Interviewer: What is the target, and where does the binder sit?

Designer: It is a GST N-terminal domain-containing protein. The site combines a largely hydrophobic helical surface with neighbouring loops rich in lysine. All structures and outcomes here are computed, not measured.

Interviewer: The target sequence is: MFVKALRVGLGQLIIFIDFITRPRKQQRPVAAQTQVEQAAKGLTLYQFHACPFCVKTRRTLRRLNVPVALRDAKNNEQDRQTLLEQGGKIKVPCLRIEENGQTTWMYESKVIIEYLDKRFAAA

The starting design, a 69-residue minibinder, is: GYYYYLLILVVVRYVYYVKKIIDNDDDEFMEELREALGIDDDDENEEAEEKVFYYLFYRAFVDAVRLLA

This is the structural model for those sequences.
């Protein structure tokens, strides 16, 4: 009982810290931001809400101002099964990339953040 | 009392370590975390998420005890 409450409280504190220290969004000309938003339609992030590595990844998306769809792989059974069956393992964060008729499942927050920075930081 | 100050310091240090992760600016701490938890990469299943929470709490608690000594 107390161990579960501690678990939940520690996770909620991470979410609270993230909320009050949110990074500022990158600003782009309207035409460039429209292109980013179109590119983002092919991107989906499978994540746990309170996982620090997922929080880190979501903070990068906010900073880069890339509106990527989020899926809850912890509590949504369908999203969790999709991640397992199509991605190969229930580990988060995982970025699903759908481009040019191909789907890539990218794991590891470090790899995902490097990809997002390379693709969107200069956009 | 002592326990009141201990609680405050634990929270302060927990925030400190959480910020090290979510700001993505301390590669040395990230390597420590991987080594301590036996994880090979920066992704987590549900059980590994819990281990991260407790490791950060543990580090915060140790710091708080040392600061009150």
């Amino acid at each position: 009982m107390f161990v579960k409450a501690l678990r939940v409280g520690l996770g909620q504190l991470i979410i609270f810290i993230d909320f009050i220290t949110r990074p500022r969004k990158q600003q782009r000309p309207v035409a460039a931001q429209t292109q980013v938003e179109q590119a983002a339609k092919g991107l989906t992030l499978y994540q746990f809400h309170a996982c620090p590595f997922c929080v880190k990844t979501r903070r990068t998306l906010r900073r880069l101002n890339v509106p990527v769809a989020l899926r809850d792989a912890k509590n949504n059974e369908q999203d969790r099964q999709t991640l397992l069956e199509q991605g190969g393992k229930i580990k988060v964060p995982c970025l699903r990339i759908e481009e040019n008729g191909q789907t890539t499942w990218m794991y590891e927050s470090k790899v995902i953040i490097e990809y997002l920075d390379k693709r969107f930081a200069a956009a | 009392g002592y326990y009141y100050y201990l609680l405050i310091l634990v929270v302060v240090r927990y925030v400190y370590y959480v910020k090290k992760i979510i700001d993505n600016d301390d590669d040395e701490f990230m390597e420590e975390l991987r080594e301590a938890l036996g994880i090979d990469d920066d992704d987590e299943n549900e059980e590994a998420e819990e281990k991260v929470f407790y490791y950060l709490f543990y580090r915060a608690f140790v710091d708080a005890v040392r600061l009150l000594a």

We compare each mutant with the incumbent, the best design so far. Do Glu49Met and Phe53Asn leave binding intact?

Designer: No, they are predicted to impair it severely. In the binder's third helix, Glu49 hydrogen-bonds to the backbone of target Cys51 and forms a salt bridge with Lys74, while Phe53 lies against target Leu10, Gly11 and Ile14. The mutant has no reliable modelled placement. Losing a charge and a hydrophobic ring together could explain that.

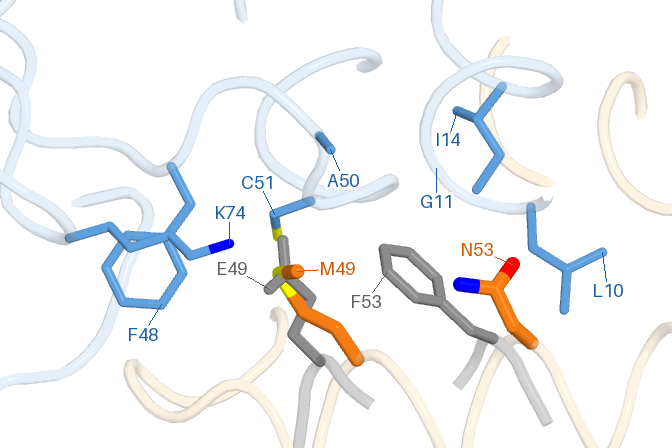
Phe53Asn and Glu49Met near target Leu10, Ile14, Cys51 and Lys74, with old side chains gray, new ones orange and target residues blue. These views use one predicted model apiece and draw its polar contacts as dashes; a bond that most other predictions lack is treated as absent in the text.

Interviewer: How would you describe the impact of Asn45Asp and Tyr54Phe?

Designer: Positive, by prediction, so this becomes the incumbent. In the third helix, Phe54 gives up tyrosine's hydrogen bond to the backbone of target Val3 but still rests on Leu6, Arg7 and Leu10, a patch that may suit a plain ring. Binder loop residue 45 only grazes the target either way. Neither replacement can take sole credit.

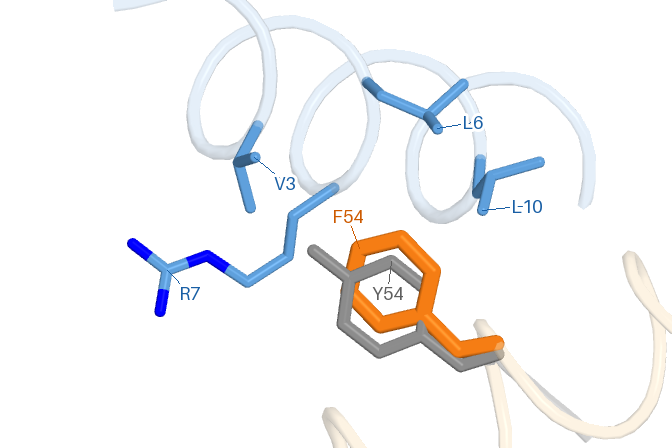
Tyr54Phe beside target Val3, Leu6, Arg7 and Leu10.

Interviewer: Is binding better after Asp23Glu, or not?

Designer: Not. It's predicted to be worse. Both acids, on the binder's first helix, pair with target Arg59, but binder Lys19 and Ile21 lose contact with target Ile17 and Phe53, respectively. Perhaps the longer side chain nudges the helix out of place.

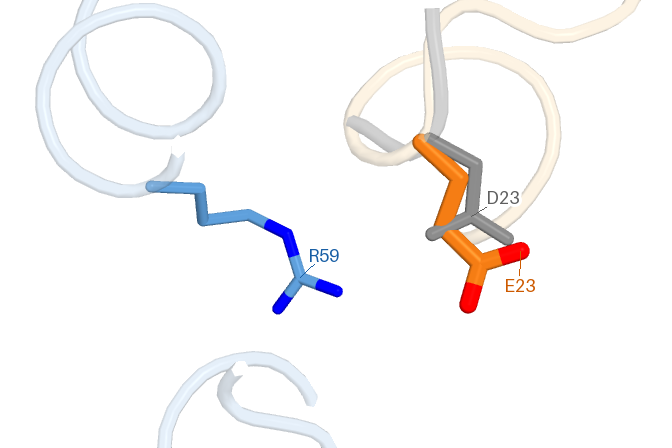
Asp23Glu beside target Arg59.

Interviewer: Glu49Asp with Val52Ala: keep or toss?

Designer: Toss; predicted binding worsens greatly. The shorter Asp49 keeps its salt bridge to target Lys74 and adds one to Arg7, but no longer reaches Cys51. One turn along the helix, Ala52 loses valine's hold on target Pro52. Either shortening could be responsible.

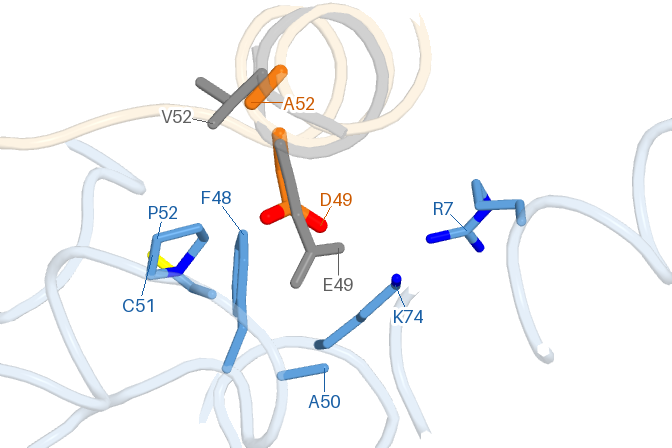
Glu49Asp and Val52Ala near target Arg7, Cys51, Pro52 and Lys74.

Interviewer: Verdict on Glu44Val?

Designer: Beneficial in the prediction, and it joins the incumbent. This binder loop residue keeps its backbone hydrogen bond with target Val92 and its contact with target Phe53, though it leaves Cys51. Binder Asp43 gains a hydrogen bond to the backbone of target Glu108. A compact, nonpolar side chain probably suits these hydrophobic surroundings better than an acid.

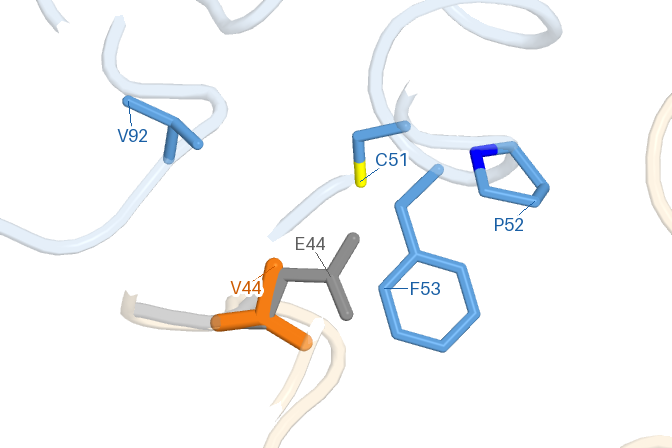
Glu44Val near target Cys51, Phe53 and Val92.

Interviewer: Do Asp43Arg and Glu49Ile leave binding intact?

Designer: No, the expected damage is large. In the binder's loop, Arg43 loses the hydrogen bond to target Glu108 and brings positive charge near Lys89 and Lys91. Ile49 still touches target Phe48 and Cys51 but can form neither glutamate's hydrogen bond nor its salt bridge. Repulsion and lost polar bonds may both contribute.

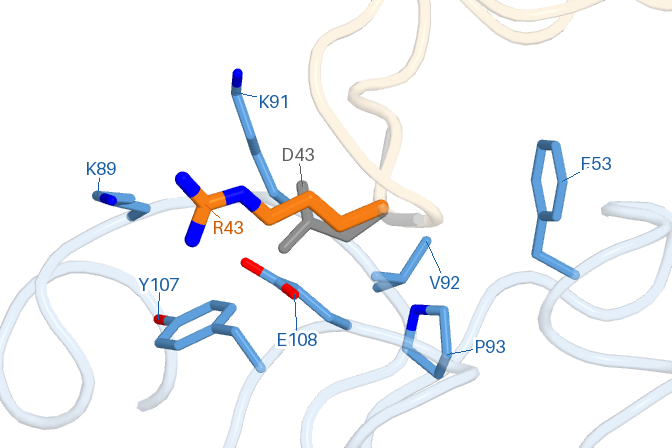
Asp43Arg near target Lys89, Lys91 and Glu108.

Interviewer: And the impact of Glu46Asp?

Designer: Negligible, most likely, so the incumbent stays. Near the start of the binder's third helix, Glu46 leans on target Phe48 and Lys74. Asp46 keeps Phe48 and forms salt bridges with Lys74 and Arg80. These bring no predicted gain, possibly because water competes for such charges.

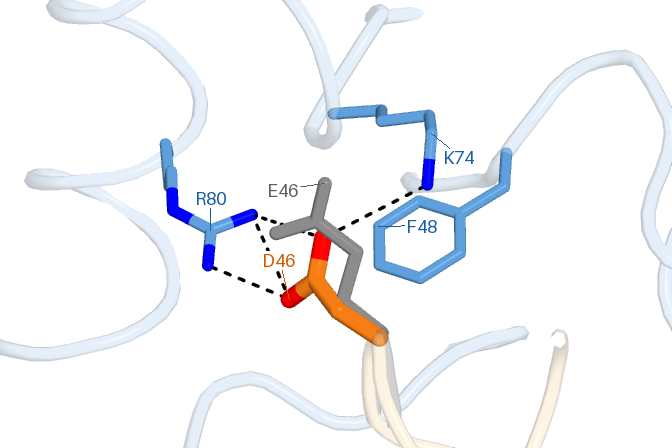
Glu46Asp beside target Phe48, Lys74 and Arg80.

Interviewer: Is binding better after Asp45Ser?

Designer: Not better; the prediction is essentially unchanged, and Asp45 stays. Either side chain only brushes target Phe48, Ile90 and Lys91. The charge here seems dispensable, which hints that Phe54 mattered more in the earlier pair.

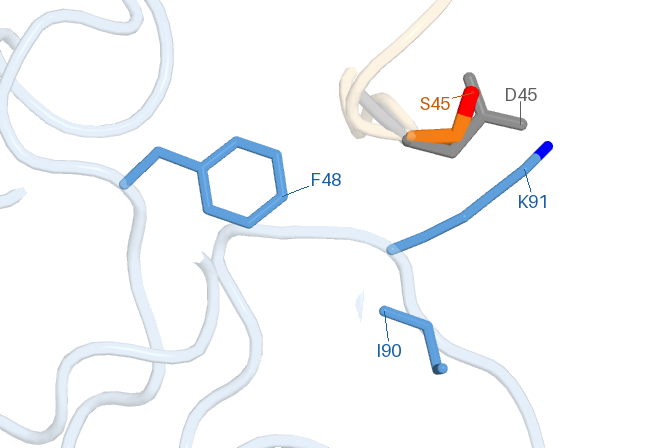
Asp45Ser near target Phe48, Ile90 and Lys91.

Interviewer: Asn24Gly with Asp42Glu: keep or toss?

Designer: Either, since predicted binding hardly moves; the incumbent stands. Both lie in binder loops. Gly24 loses asparagine's hydrogen bond to target Lys56. Glu42 keeps aspartate's salt bridge to that lysine and adds side-chain hydrogen bonds to target Ser109 and the backbone of Lys110. A loss and a gain may cancel, or both may be minor.

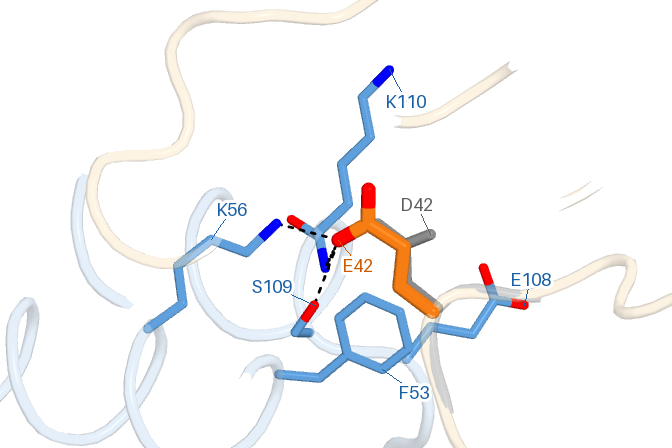
Asp42Glu near target Lys56, Ser109 and Lys110.

Interviewer: Verdict on Met30Phe and Glu49Asn?

Designer: Strongly detrimental, as modelled. In the binder's second helix, Phe30 keeps methionine's contact with target Phe53 and reaches Lys56, but binder Ile21 and Leu33 come off that target ring. Asn49, shorter and neutral, loses the bonds to target Lys74 and the Cys51 backbone. Crowding, lost anchoring or both could be at work.

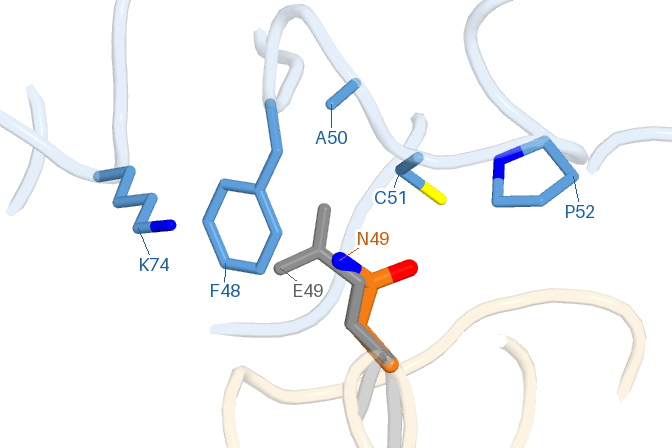
Glu49Asn near target Phe48, Cys51 and Lys74.

Interviewer: Do Asp42Pro and Glu49Asp leave binding intact?

Designer: No, predicted binding falls sharply. Binder Pro42 retains the backbone bonding with target Ser109 but cannot pair with Lys56. Asp49 trades target Lys74 for Arg7 and again lacks the hydrogen bond to Cys51. That recurring loss suggests glutamate's reach matters, although position 49 never changes alone in these mutants.

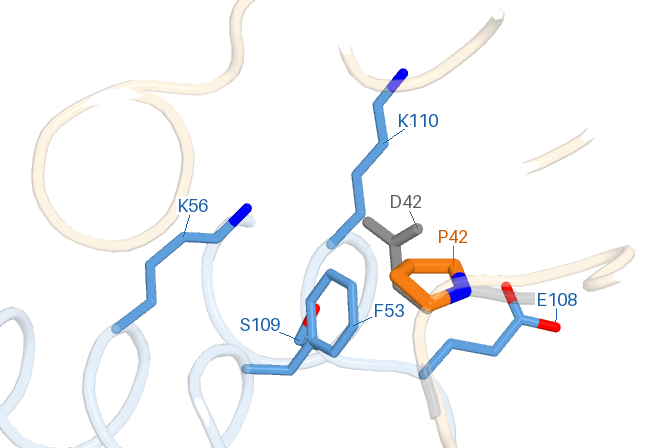
Asp42Pro near target Phe53, Lys56 and Ser109.

Interviewer: How would you describe the impact of Ile21Tyr and Phe53Leu?

Designer: Very negative, the prediction says. On the binder's first helix, Tyr21 touches target Pro52 and Phe53 just as isoleucine does. Binder Leu53 keeps target Gly11 and Ile14 and picks up Pro52, but loses Arg7, Leu10 and Ala50. Leucine may be too small to span that surface, though the bulkier tyrosine could share the blame.

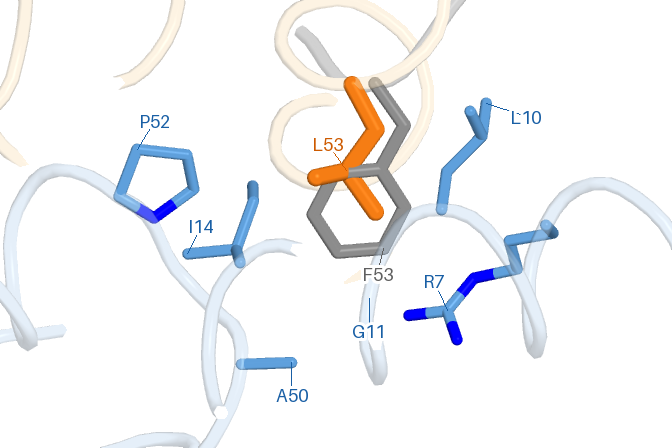
Phe53Leu among target Arg7, Leu10, Gly11, Ile14, Ala50 and Pro52.

Interviewer: Is binding better after Asn24Trp and Asp42Asn?

Designer: No, it's predicted to be about the same, so neither is adopted. Trp24 makes no lasting contact, and Asn42 loses the salt bridge to target Lys56 while keeping the backbone bonds to Ser109. Binder Asp25 now pairs with Lys56, which may compensate.

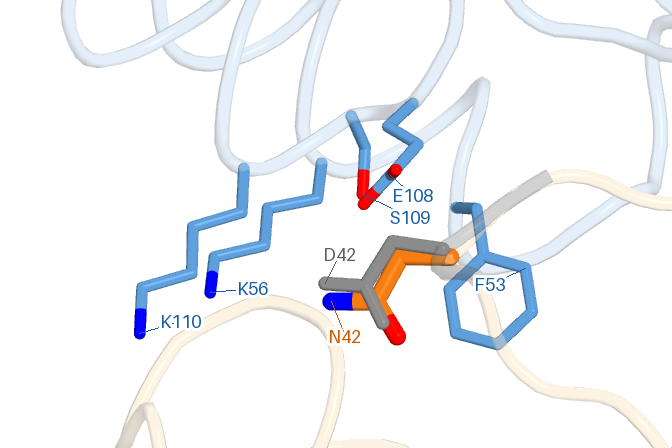
Asp42Asn near target Phe53, Lys56 and Ser109.

Interviewer: Val44Trp: keep or toss?

Designer: Toss; computed binding is far worse. Tryptophan keeps valine's contacts and adds packing on target Cys51 and Val92. However, binder Ile39 leaves target Phe53, and binder Asp42 loses a hydrogen bond to Ser109 and its contact with Lys110. The large ring probably distorts the loop, so touching more need not mean fitting better.

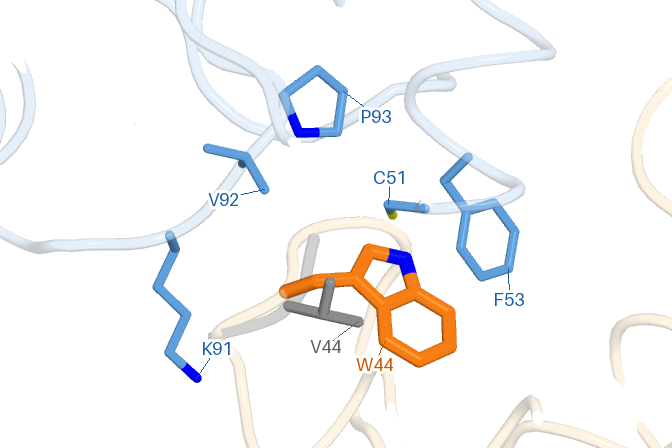
Val44Trp near target Cys51, Phe53 and Val92.

Interviewer: Verdict on Lys19Glu?

Designer: Neutral in the prediction, so Lys19 stays. On the binder's first helix, it lies against target Ile17, close to the like-charged Arg59. Glutamate removes that repulsion but only skims Ile17 and Thr21, and binder Asp25 replaces Asn24 at target Lys56. Electrostatic relief may be offset by poorer packing.

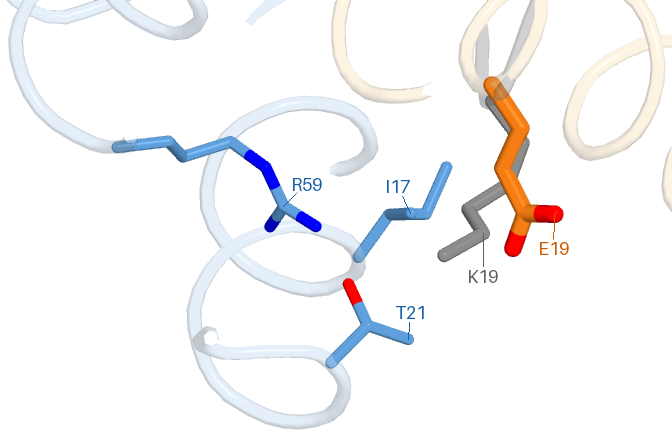
Lys19Glu near target Ile17, Thr21 and Arg59.

Interviewer: Do Asp42Glu and Asp43Glu leave binding intact?

Designer: Yes, essentially untouched as modelled, and the incumbent remains. Binder Glu42 again adds hydrogen bonds to target Ser109 and Lys110. Glu43 gains a salt bridge with target Lys89 but loses the Val92 contact and the hydrogen bond to Glu108. The loop seems to accommodate the longer acids without net benefit.

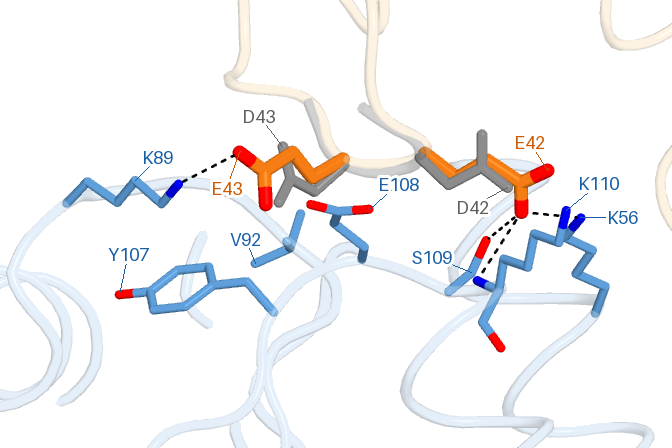
Asp42Glu and Asp43Glu near target Lys56, Lys89, Glu108, Ser109 and Lys110.

Interviewer: What is the impact of Val15Ala with Asp42Glu?

Designer: Positive, by prediction, making this the incumbent. On the binder's first helix, Ala15 touches target Ile17 as valine does. Glu42 makes its extra hydrogen bonds, while binder Lys19 reaches target Thr21 and binder Asp43 pairs with target Lys89. Alanine may let the helix settle, but its contacts don't explain the gain. Glu42 brings no improvement in its other pairings, so the credit stays with this combination.

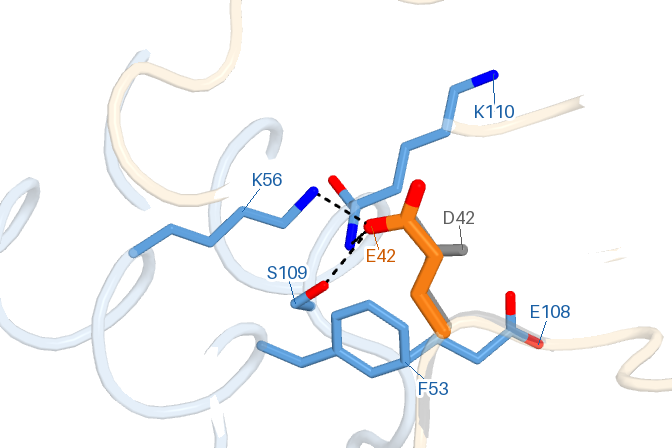
Asp42Glu beside target Lys56, Ser109 and Lys110.

Interviewer: Which design comes out best overall?

Designer: That one, carrying Val15Ala, Asp42Glu, Glu44Val, Asn45Asp and Tyr54Phe. It is predicted to bind far better than the start, with a confidently modelled interface. Its sequence is: GYYYYLLILVVVRYAYYVKKIIDNDDDEFMEELREALGIDDEDVDEEAEEKVFFYLFYRAFVDAVRLLA

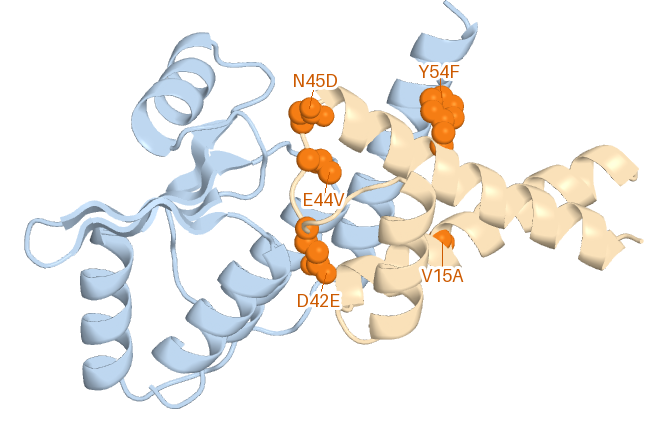
The final complex, with the target pale blue, the binder pale orange and side chains that differ from the start as orange spheres.

Interviewer: So what does this target want from a binder?

Designer: The predictions favor hydrophobic cover for its helical surface. Binder Tyr14, Val18, Phe53, Phe54 and Phe57 cover the patch around target Leu10 and Ile14, while binder Ile21, Met30, Leu33 and Val44 gather around target Phe53. Position 44 does best small and nonpolar, and alanine suffices at 15.

They also favor acids facing the target's positive charges: binder Asp23 at Arg59, Glu42 at Lys56, Asp43 at Lys89, and Glu49 reaching both Lys74 and the Cys51 backbone. The binder's loop should keep its backbone bonds to target Val92 and Ser109. Binder positions 19, 24, 45 and 46 look tolerant of the replacements tried.

The clearest things to avoid are tryptophan at binder position 44 and glutamate at 23. On evidence from paired replacements only, the predictions also discourage replacing binder Glu49, shrinking binder Phe53 or putting a positive charge at 43.